User: The target is the sulfur relay protein TusB/DsrH from Halieaceae.

Target sequence: MLLHTLNAGSSTDSFRDCLRSSQSGDAIVLLGDGVYCALANSAARQALDDCPARLLALASDVFAAGIADRVGDVALIDMDAFVALSEFYPRQLAWY

Starting nanobody, numbered sequentially: EVQLVESGGGLVQAGGSLRLSCVASGIDLEGFSVAWYRQPPGNERDWVATIFMEFTSPADSVKGRFTVSRDNAKNTLYLQMNSLEPEDTATYYCWDSLNRIWGQGTLVTVSS

Backbone model:
């Protein structure tokens, strides 16, 4: 079980490689520039929704980007929960 | 068939407390990302708090006042709301991100 952190836009190799590496039981946390991948009705969001990993986004980065009203129903977590997730998952892959 | 049913809303004075419940049927909430949202009258639906696995994330506007929790044996999500303010007046909805379903909502009115 892997925790993926995705800090890259949907046109990058990192985005494609993150999605290709994800497996059932994994989680993908969108942060930094990656939060734009959560925009509702985008091709990037559809690809993430089709992925077997659970999709989450860091709330502070979503709000800082000014897109909270445009990411629809993506599950938002705060930094404390993100840190707790990183302690729960013994292995992580950072994609940027 | 998957359903989420909220309850516990009502009228409460500022400074008061209220506990909302969201009972799920047709799904097991334990493995899912489940959240509370609220929609103030005439406004957009705002995120309130998320629970994913055993980890909880309150929105900054309610942090320290609202606590989200889950009772897996009862398949129920709770929102404990303390120190309520008139700005907390809204219809509160529970949300299951996996099945992309909303509950019907429960109205909370906080009087000054």
């Amino acid at each position: 079980m892997l925790l993926h952190t995705l800090n890259a836009g949907s046109s990058t190799d990192s985005f494609r490689d993150c999605l290709r590496s994800s497996q059932s039981g994994d989680a993908i946390v969108l942060l930094g520039d990656g939060v734009y991948c959560a925009l509702a009705n985008s091709a990037a969001r559809q690809a993430l929704d089709d992925c077997p990993a659970r999709l989450l986004a860091l709330a502070s980065d979503v709000f800082a980007a000014g897109i909270a009203d445009r990411v629809g129903d993506v599950a938002l977590i705060d930094m404390d929960a993100f840190v707790a997730l990183s302690e729960f998952y013994p292995r992580q892959l950072a994609w940027y | 068939e998957v359903q989420l049913v909220e309850s516990g809303g009502g009228l409460v004075q500022a400074g008061g407390s209220l506990r909302l419940s969201c009972v799920a049927s047709g799904i097991d909430l334990e493995g899912f990302s489940v959240a509370w949202y609220r929609q103030p009258p005439g406004n957009e639906r705002d995120w309130v708090a998320t629970i994913f696995m055993e980890f909880t994330s309150p929105a900054d506007s309610v942090k320290g006042r609202f606590t989200v929790s889950r009772d897996n044996a009862k398949n129920t999500l709770y929102l404990q709301m303390n120190s309520l303010e008139p700005e907390d007046t809204a219809t509160y909805y529970c949300w299951d991100s996996l099945n992309r379903i909303w509950g019907q909502g429960t109205l909370v009115t906080v009087s000054s």

Reply: All structures and outcomes here come from computational predictions of the interface, not from measurements.

User: What do F52V, F55I and S97K do together?

Reply: They are predicted to impair binding. In CDR2, Val52 still meets the target's Arg54 and Leu56 but loses Leu85, and Ile55 loses the target's Phe88. In CDR3, Lys97 adds salt bridges to the target's Asp49 and Asp73, though it sits near the like-charged Arg45. The binder's Phe32 and Leu98 also slip off Arg54. Lost packing may outweigh the new charge pairs, and the starting design remains the parent.

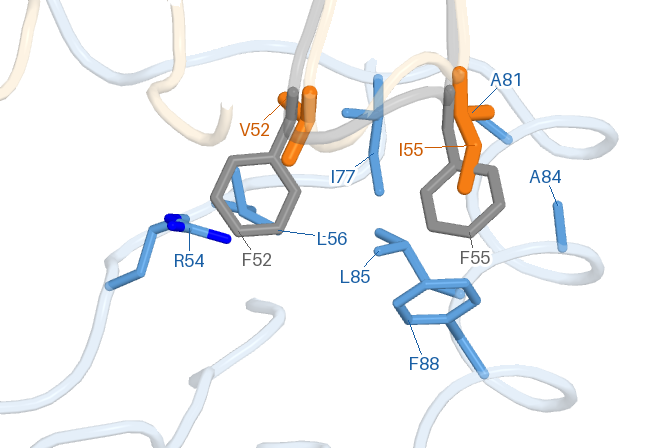
F55I and F52V near the target's Arg54, Leu56, Leu85 and Phe88, with old side chains gray, new ones orange and target residues blue. Dashes in these pictures mark polar contacts in a single prediction; the text goes by what most predictions agree on, which may be fewer bonds.

User: What about P58Y?

Reply: This swap is predicted to improve binding and gives the new parent. Pro58 in CDR2 only grazes the target's Asp78, whereas Tyr58 hydrogen bonds to it through its backbone. Proline has no amide hydrogen to donate, so the gain may owe more to removing proline than to adding a ring.

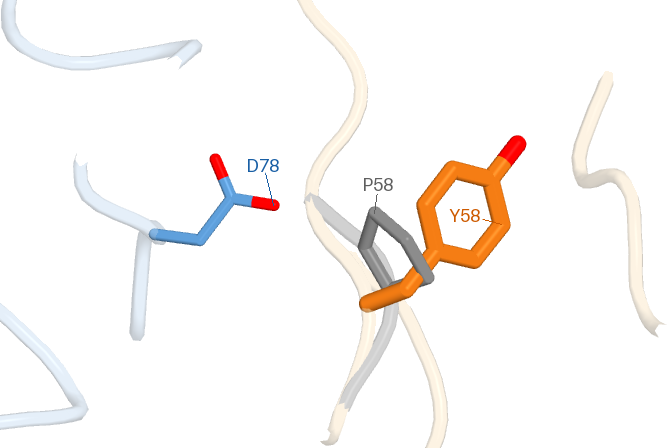
P58Y beside the target's Asp78.

User: And G31D, Y58P and L98F?

Reply: The prediction is impaired binding, so the parent stays. Asp31 in CDR1 gains a backbone hydrogen bond to the target's Arg54, but Pro58 gives up the bond to Asp78, and Phe98 loses leucine's faint touch on Arg54. Undoing the previous gain plausibly contributes.

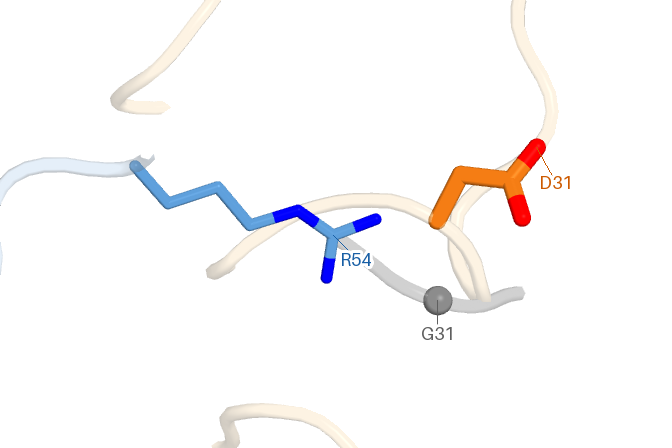
G31D beside the target's Arg54.

User: How do G31D, F52Y and R100H fare?

Reply: Binding is predicted to improve, and all three carry forward. Asp31 again bonds to the target's Arg54. Tyr52 keeps phenylalanine's packing on Arg54, Leu56 and Leu85 and adds a hydrogen bond to the target's Tyr89.

In CDR3, Arg100 forms salt bridges with the target's Asp49 and Asp73 but lies close to Arg45. The largely neutral His100 hydrogen bonds and packs with Asp73, probably easing that repulsion. The binder's Trp95 also gains packing on Ala75. No single swap can take the credit.

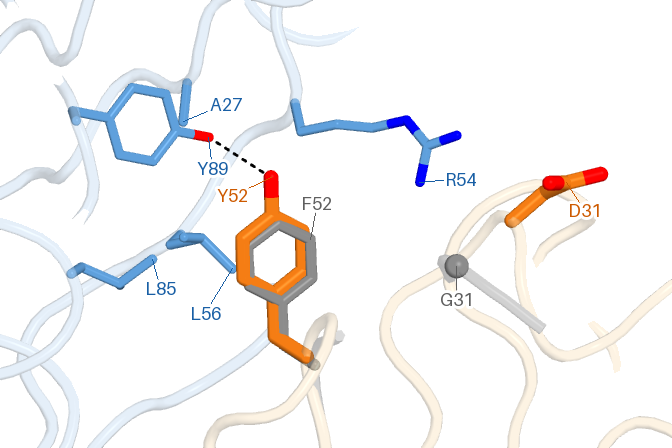
F52Y and G31D with the target's Arg54, Leu56, Leu85 and Tyr89.

User: What happens with T56W?

Reply: It is predicted to impair binding greatly and is dropped. Threonine and tryptophan at this CDR2 position both just brush the target's Asp78 and Ala81, so the contacts don't explain the loss.

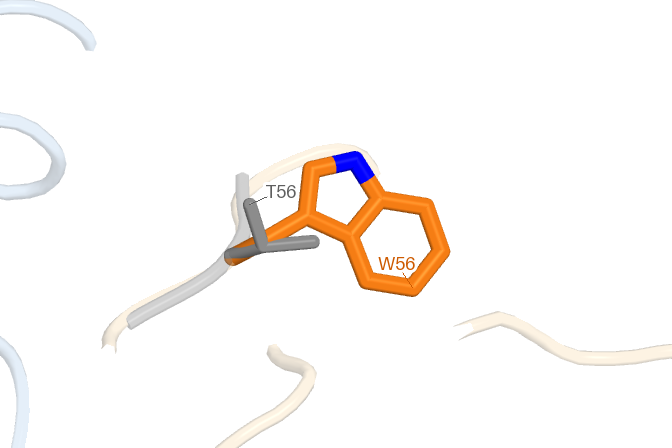
T56W, with no target residue near enough to be drawn.

User: And S57I?

Reply: A large impairment of binding is predicted, with no reliable placement on the target. The parent keeps Ser57, which packs against the target's Ile77 and Asp78 and hydrogen bonds to both the backbone and side chain of Asp78. Isoleucine is bulkier and has no hydroxyl, so this spot probably needs a small polar group.

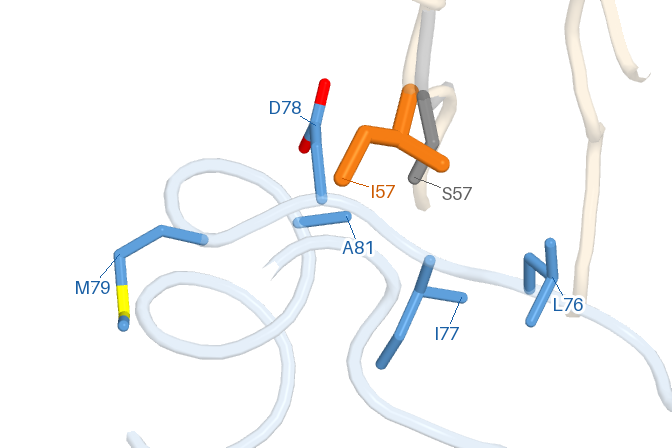
S57I overlaid on the parent's pose, near the target's Ile77 and Asp78.

User: What about T50I, S57N and Y58L?

Reply: These are predicted to impair binding severely, leaving no dependable complex, and none is kept. All three alter CDR2 residues that hydrogen bond to the target: Thr50 to the backbone of Leu76, and Ser57 and Tyr58 to Asp78. Isoleucine lacks threonine's hydroxyl, and asparagine, though polar, may be too long to replace serine.

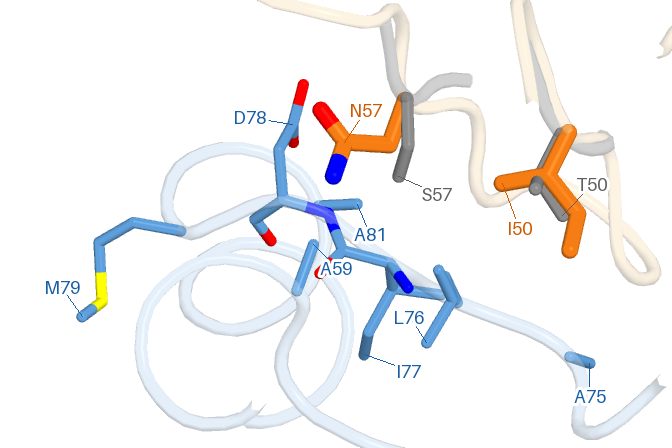
S57N and T50I overlaid on the parent's pose, along the target's Leu76, Ile77 and Asp78.

User: How about F32E, T56R and W95K?

Reply: Predicted binding is heavily impaired, the binding position becomes uncertain, and the parent stands. The binder's Phe32 and Thr56 have only marginal contacts, while Trp95 in CDR3 hydrogen bonds to the target's Asp73 and packs on Asp73 and Ala75. Three new charges may be costly to accommodate at the interface, but their effects can't be separated.

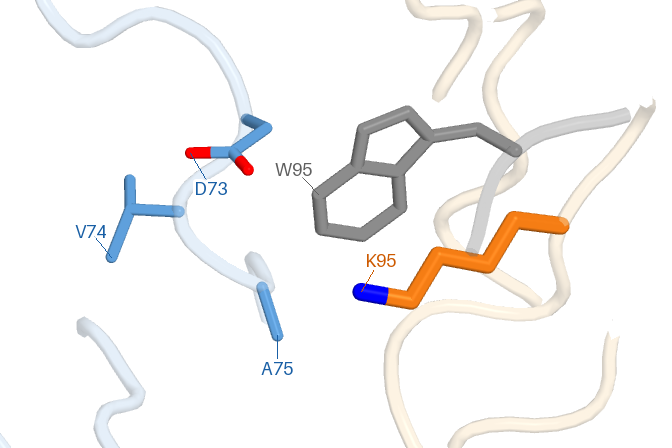
W95K beside the target's Asp73, Val74 and Ala75.

User: What do D31S, F32V and H100R do?

Reply: The set is predicted to impair binding and is discarded. Ser31 keeps the backbone bond to the target's Arg54, and Val32 skims that residue as phenylalanine does. Arg100 trades histidine's contacts with Asp73 for a salt bridge to Asp49, again near the positive Arg45. The binder's Trp95 shifts its hydrogen bond to the backbone of Asp73 and loses Ala75. The contact changes point toward position 100, without isolating it.

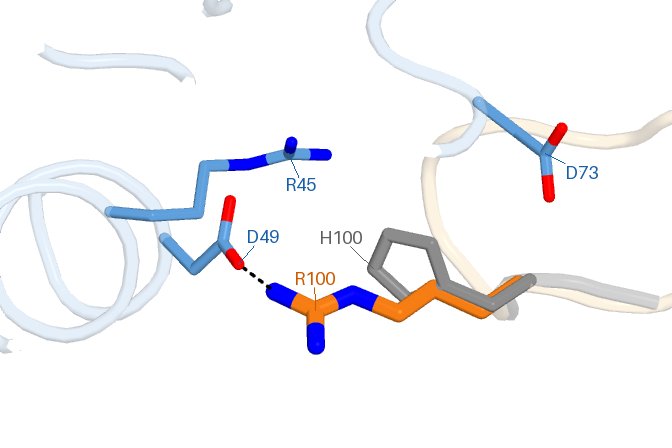
H100R among the target's Arg45, Asp49 and Asp73.

User: And F32V, Y58P and W95S?

Reply: Together they are predicted to improve binding, making this design the parent. The swapped residues all lose contact: Val32 leaves the target's Arg54, Pro58 gives up the bond to Asp78, and Ser95 only grazes Asp73. The binder's Lys63 also loses a salt bridge to Asp78.

Elsewhere, however, the binder's Phe55 gains packing on the target's Ala81, Ser97 on Asp73, and Leu98 on Arg54. Shedding bulky rings may let the loops settle closer. Tyr58, helpful earlier, is dispensable in this combination.

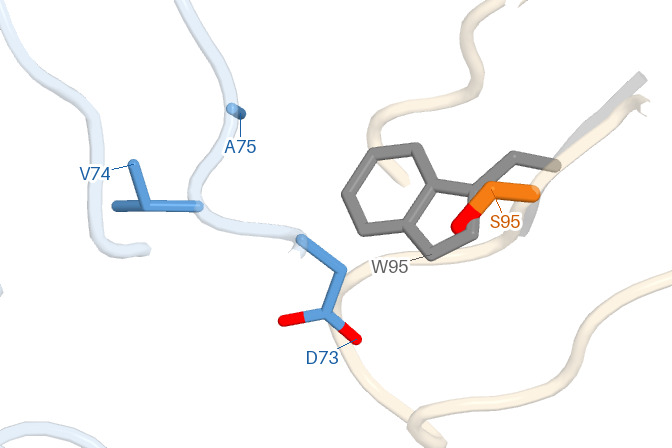
W95S beside the target's Asp73, Val74 and Ala75.

User: What about T50M, F55I and S57I?

Reply: They are predicted to impair binding sharply, with no credible docked arrangement, so the parent is unchanged. The binder loses the hydroxyls that bond to the target's Leu76 and Asp78, along with the ring that covers Ala81, Ala84, Leu85 and Phe88. S57I alone is very damaging in an earlier parent and could account for the result.

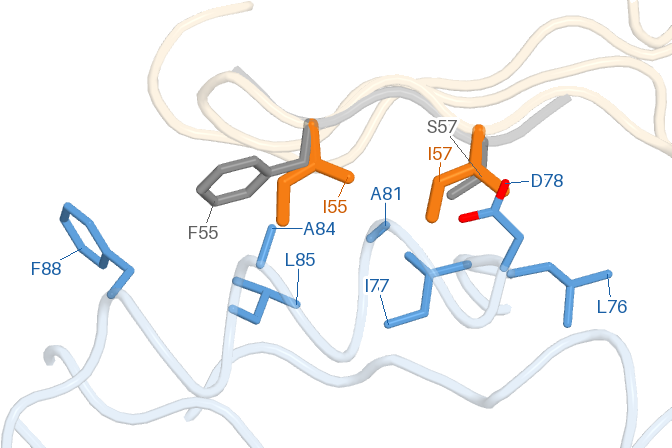
S57I and F55I overlaid on the parent's pose, near the target's Asp78, Ala81, Leu85 and Phe88.

User: How do S33H, T50Y and T56M turn out?

Reply: Here the prediction is greatly impaired binding and an unresolved pose, and the swaps are left behind. Ser33 in CDR1 lightly touches the target's Leu56 and Ala75, Thr50 bonds to the backbone of Leu76, and Thr56 brushes Asp78 and Ala81. Each replacement is larger, so crowding is a plausible cause. Tyrosine keeps a hydroxyl but holds it much farther out than threonine.

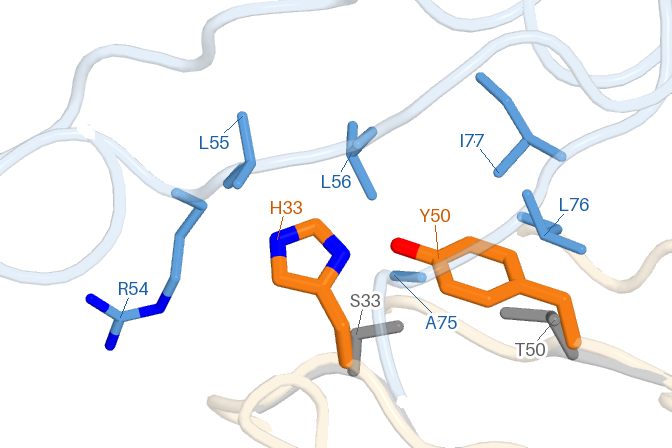
T50Y and S33H overlaid on the parent's pose, near the target's Leu56, Ala75 and Leu76.

User: What does F55R do?

Reply: On its own it is predicted to impair binding drastically, and no convincing complex forms. The parent retains Phe55, which lies on a hydrophobic helical patch made of the target's Ala81, Ala84, Leu85 and Phe88. Arginine's charged tip is probably a poor match for that surface.

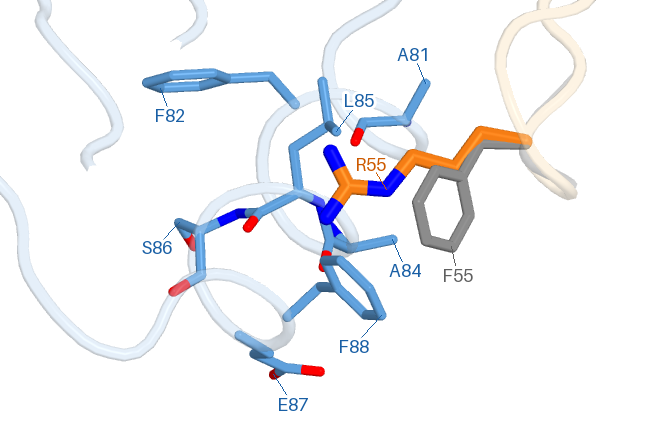
F55R overlaid on the parent's pose, near the target's Ala81, Ala84, Leu85 and Phe88.

User: And F55W?

Reply: Tryptophan is also predicted to impair binding greatly, with no trustworthy pose, so Phe55 stays. Being aromatic is apparently not enough. The larger ring may not fit the patch, while the smaller isoleucine in the first design misses the target's Phe88.

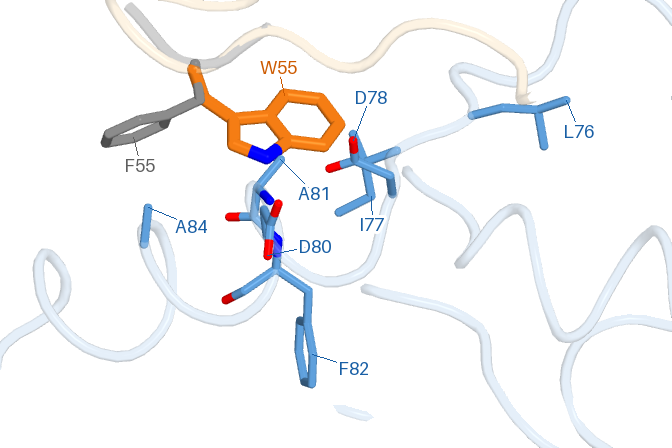
F55W overlaid on the parent's pose, near the target's Ile77, Ala81 and Ala84.

User: What about Y52R, F55I and S57A?

Reply: Binding is predicted to be severely impaired, the nanobody has no settled position, and the parent holds. Arg52 would put a positive charge where tyrosine packs on the target's Arg54, Leu56 and Leu85. Ile55 removes the ring from the helical patch, and Ala57 lacks the hydroxyl for bonding to Asp78. Any of these could contribute.

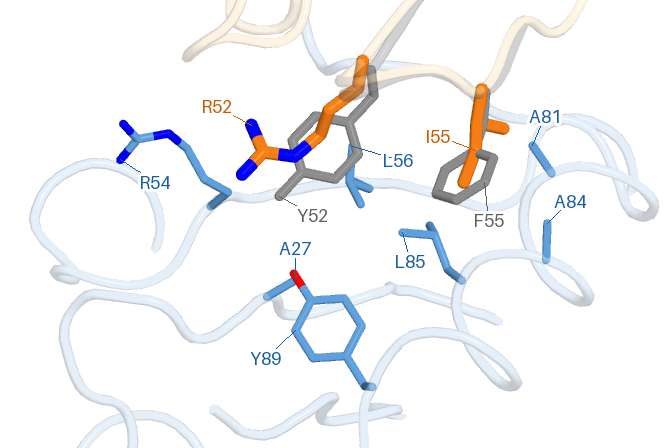
Y52R and F55I overlaid on the parent's pose, near the target's Arg54, Leu56, Ala84 and Leu85.

User: How do Y52F, S95T and H100M fare?

Reply: They are predicted to impair binding greatly, with no reliable complex, and are not adopted. In earlier designs Phe52 packs on the same target residues as tyrosine, and Ser95 has little contact to lose. Methionine cannot reproduce the hydrogen bonds from His100 to the target's Asp49 and Asp73, which makes it a suspect, though the contacts don't fully explain so large a loss.

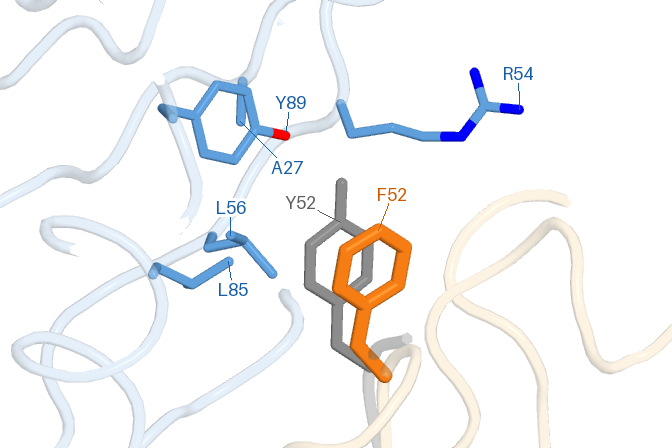
Y52F overlaid on the parent's pose, near the target's Arg54, Leu56, Leu85 and Tyr89.

User: Which design is best overall?

Reply: The one produced by F32V, Y58P and W95S. It differs from the start by G31D, F32V, F52Y, W95S and R100H, has a confidently modelled interface, and is predicted to bind far better.

Final sequence: EVQLVESGGGLVQAGGSLRLSCVASGIDLEDVSVAWYRQPPGNERDWVATIYMEFTSPADSVKGRFTVSRDNAKNTLYLQMNSLEPEDTATYYCSDSLNHIWGQGTLVTVSS

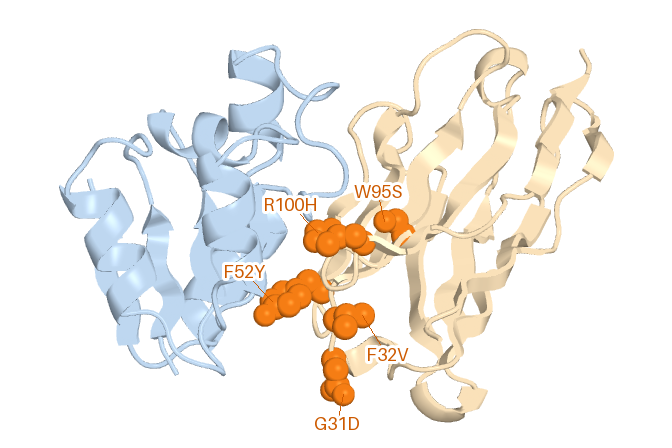
The whole final complex, with the target pale blue, the binder pale orange and side chains that differ from the start as orange spheres.

User: What does this target want from a binder?

Reply: The predictions favor a closely fitted CDR2. Phenylalanine at 55 covers the target's Ala81, Ala84, Leu85 and Phe88, with the binder's Met53 also on Phe88. An aromatic ring at 52 spans the target's Arg54, Leu56 and Leu85. Tyrosine is the choice in the best design, although its bond to Tyr89 does not persist there. Small hydroxyl side chains suit 57 and 50, where serine bonds to the target's Asp78 and threonine to the backbone of Leu76. The evidence is firmest for 55 and 57, where single swaps isolate the effect.

Around this core, the predictions favor histidine at 100, bonding to the target's Asp49 and Asp73. The binder's Asp31 and Leu98 meet Arg54, and Ser97 and Trp102 pack on Asp73. Smaller residues at 32 and 95 do well together. The framework contributes too, though no swap tests it: Trp47 packs on the target's Ala59, Phe63 and Leu76, Tyr37 bonds to the backbone of Val74, and Lys63 pairs with Asp80.

The predictions argue against replacing Phe55 or Ser57, enlarging Thr50 or Thr56, and placing positive charge near the target's Arg45, even where it buys a salt bridge.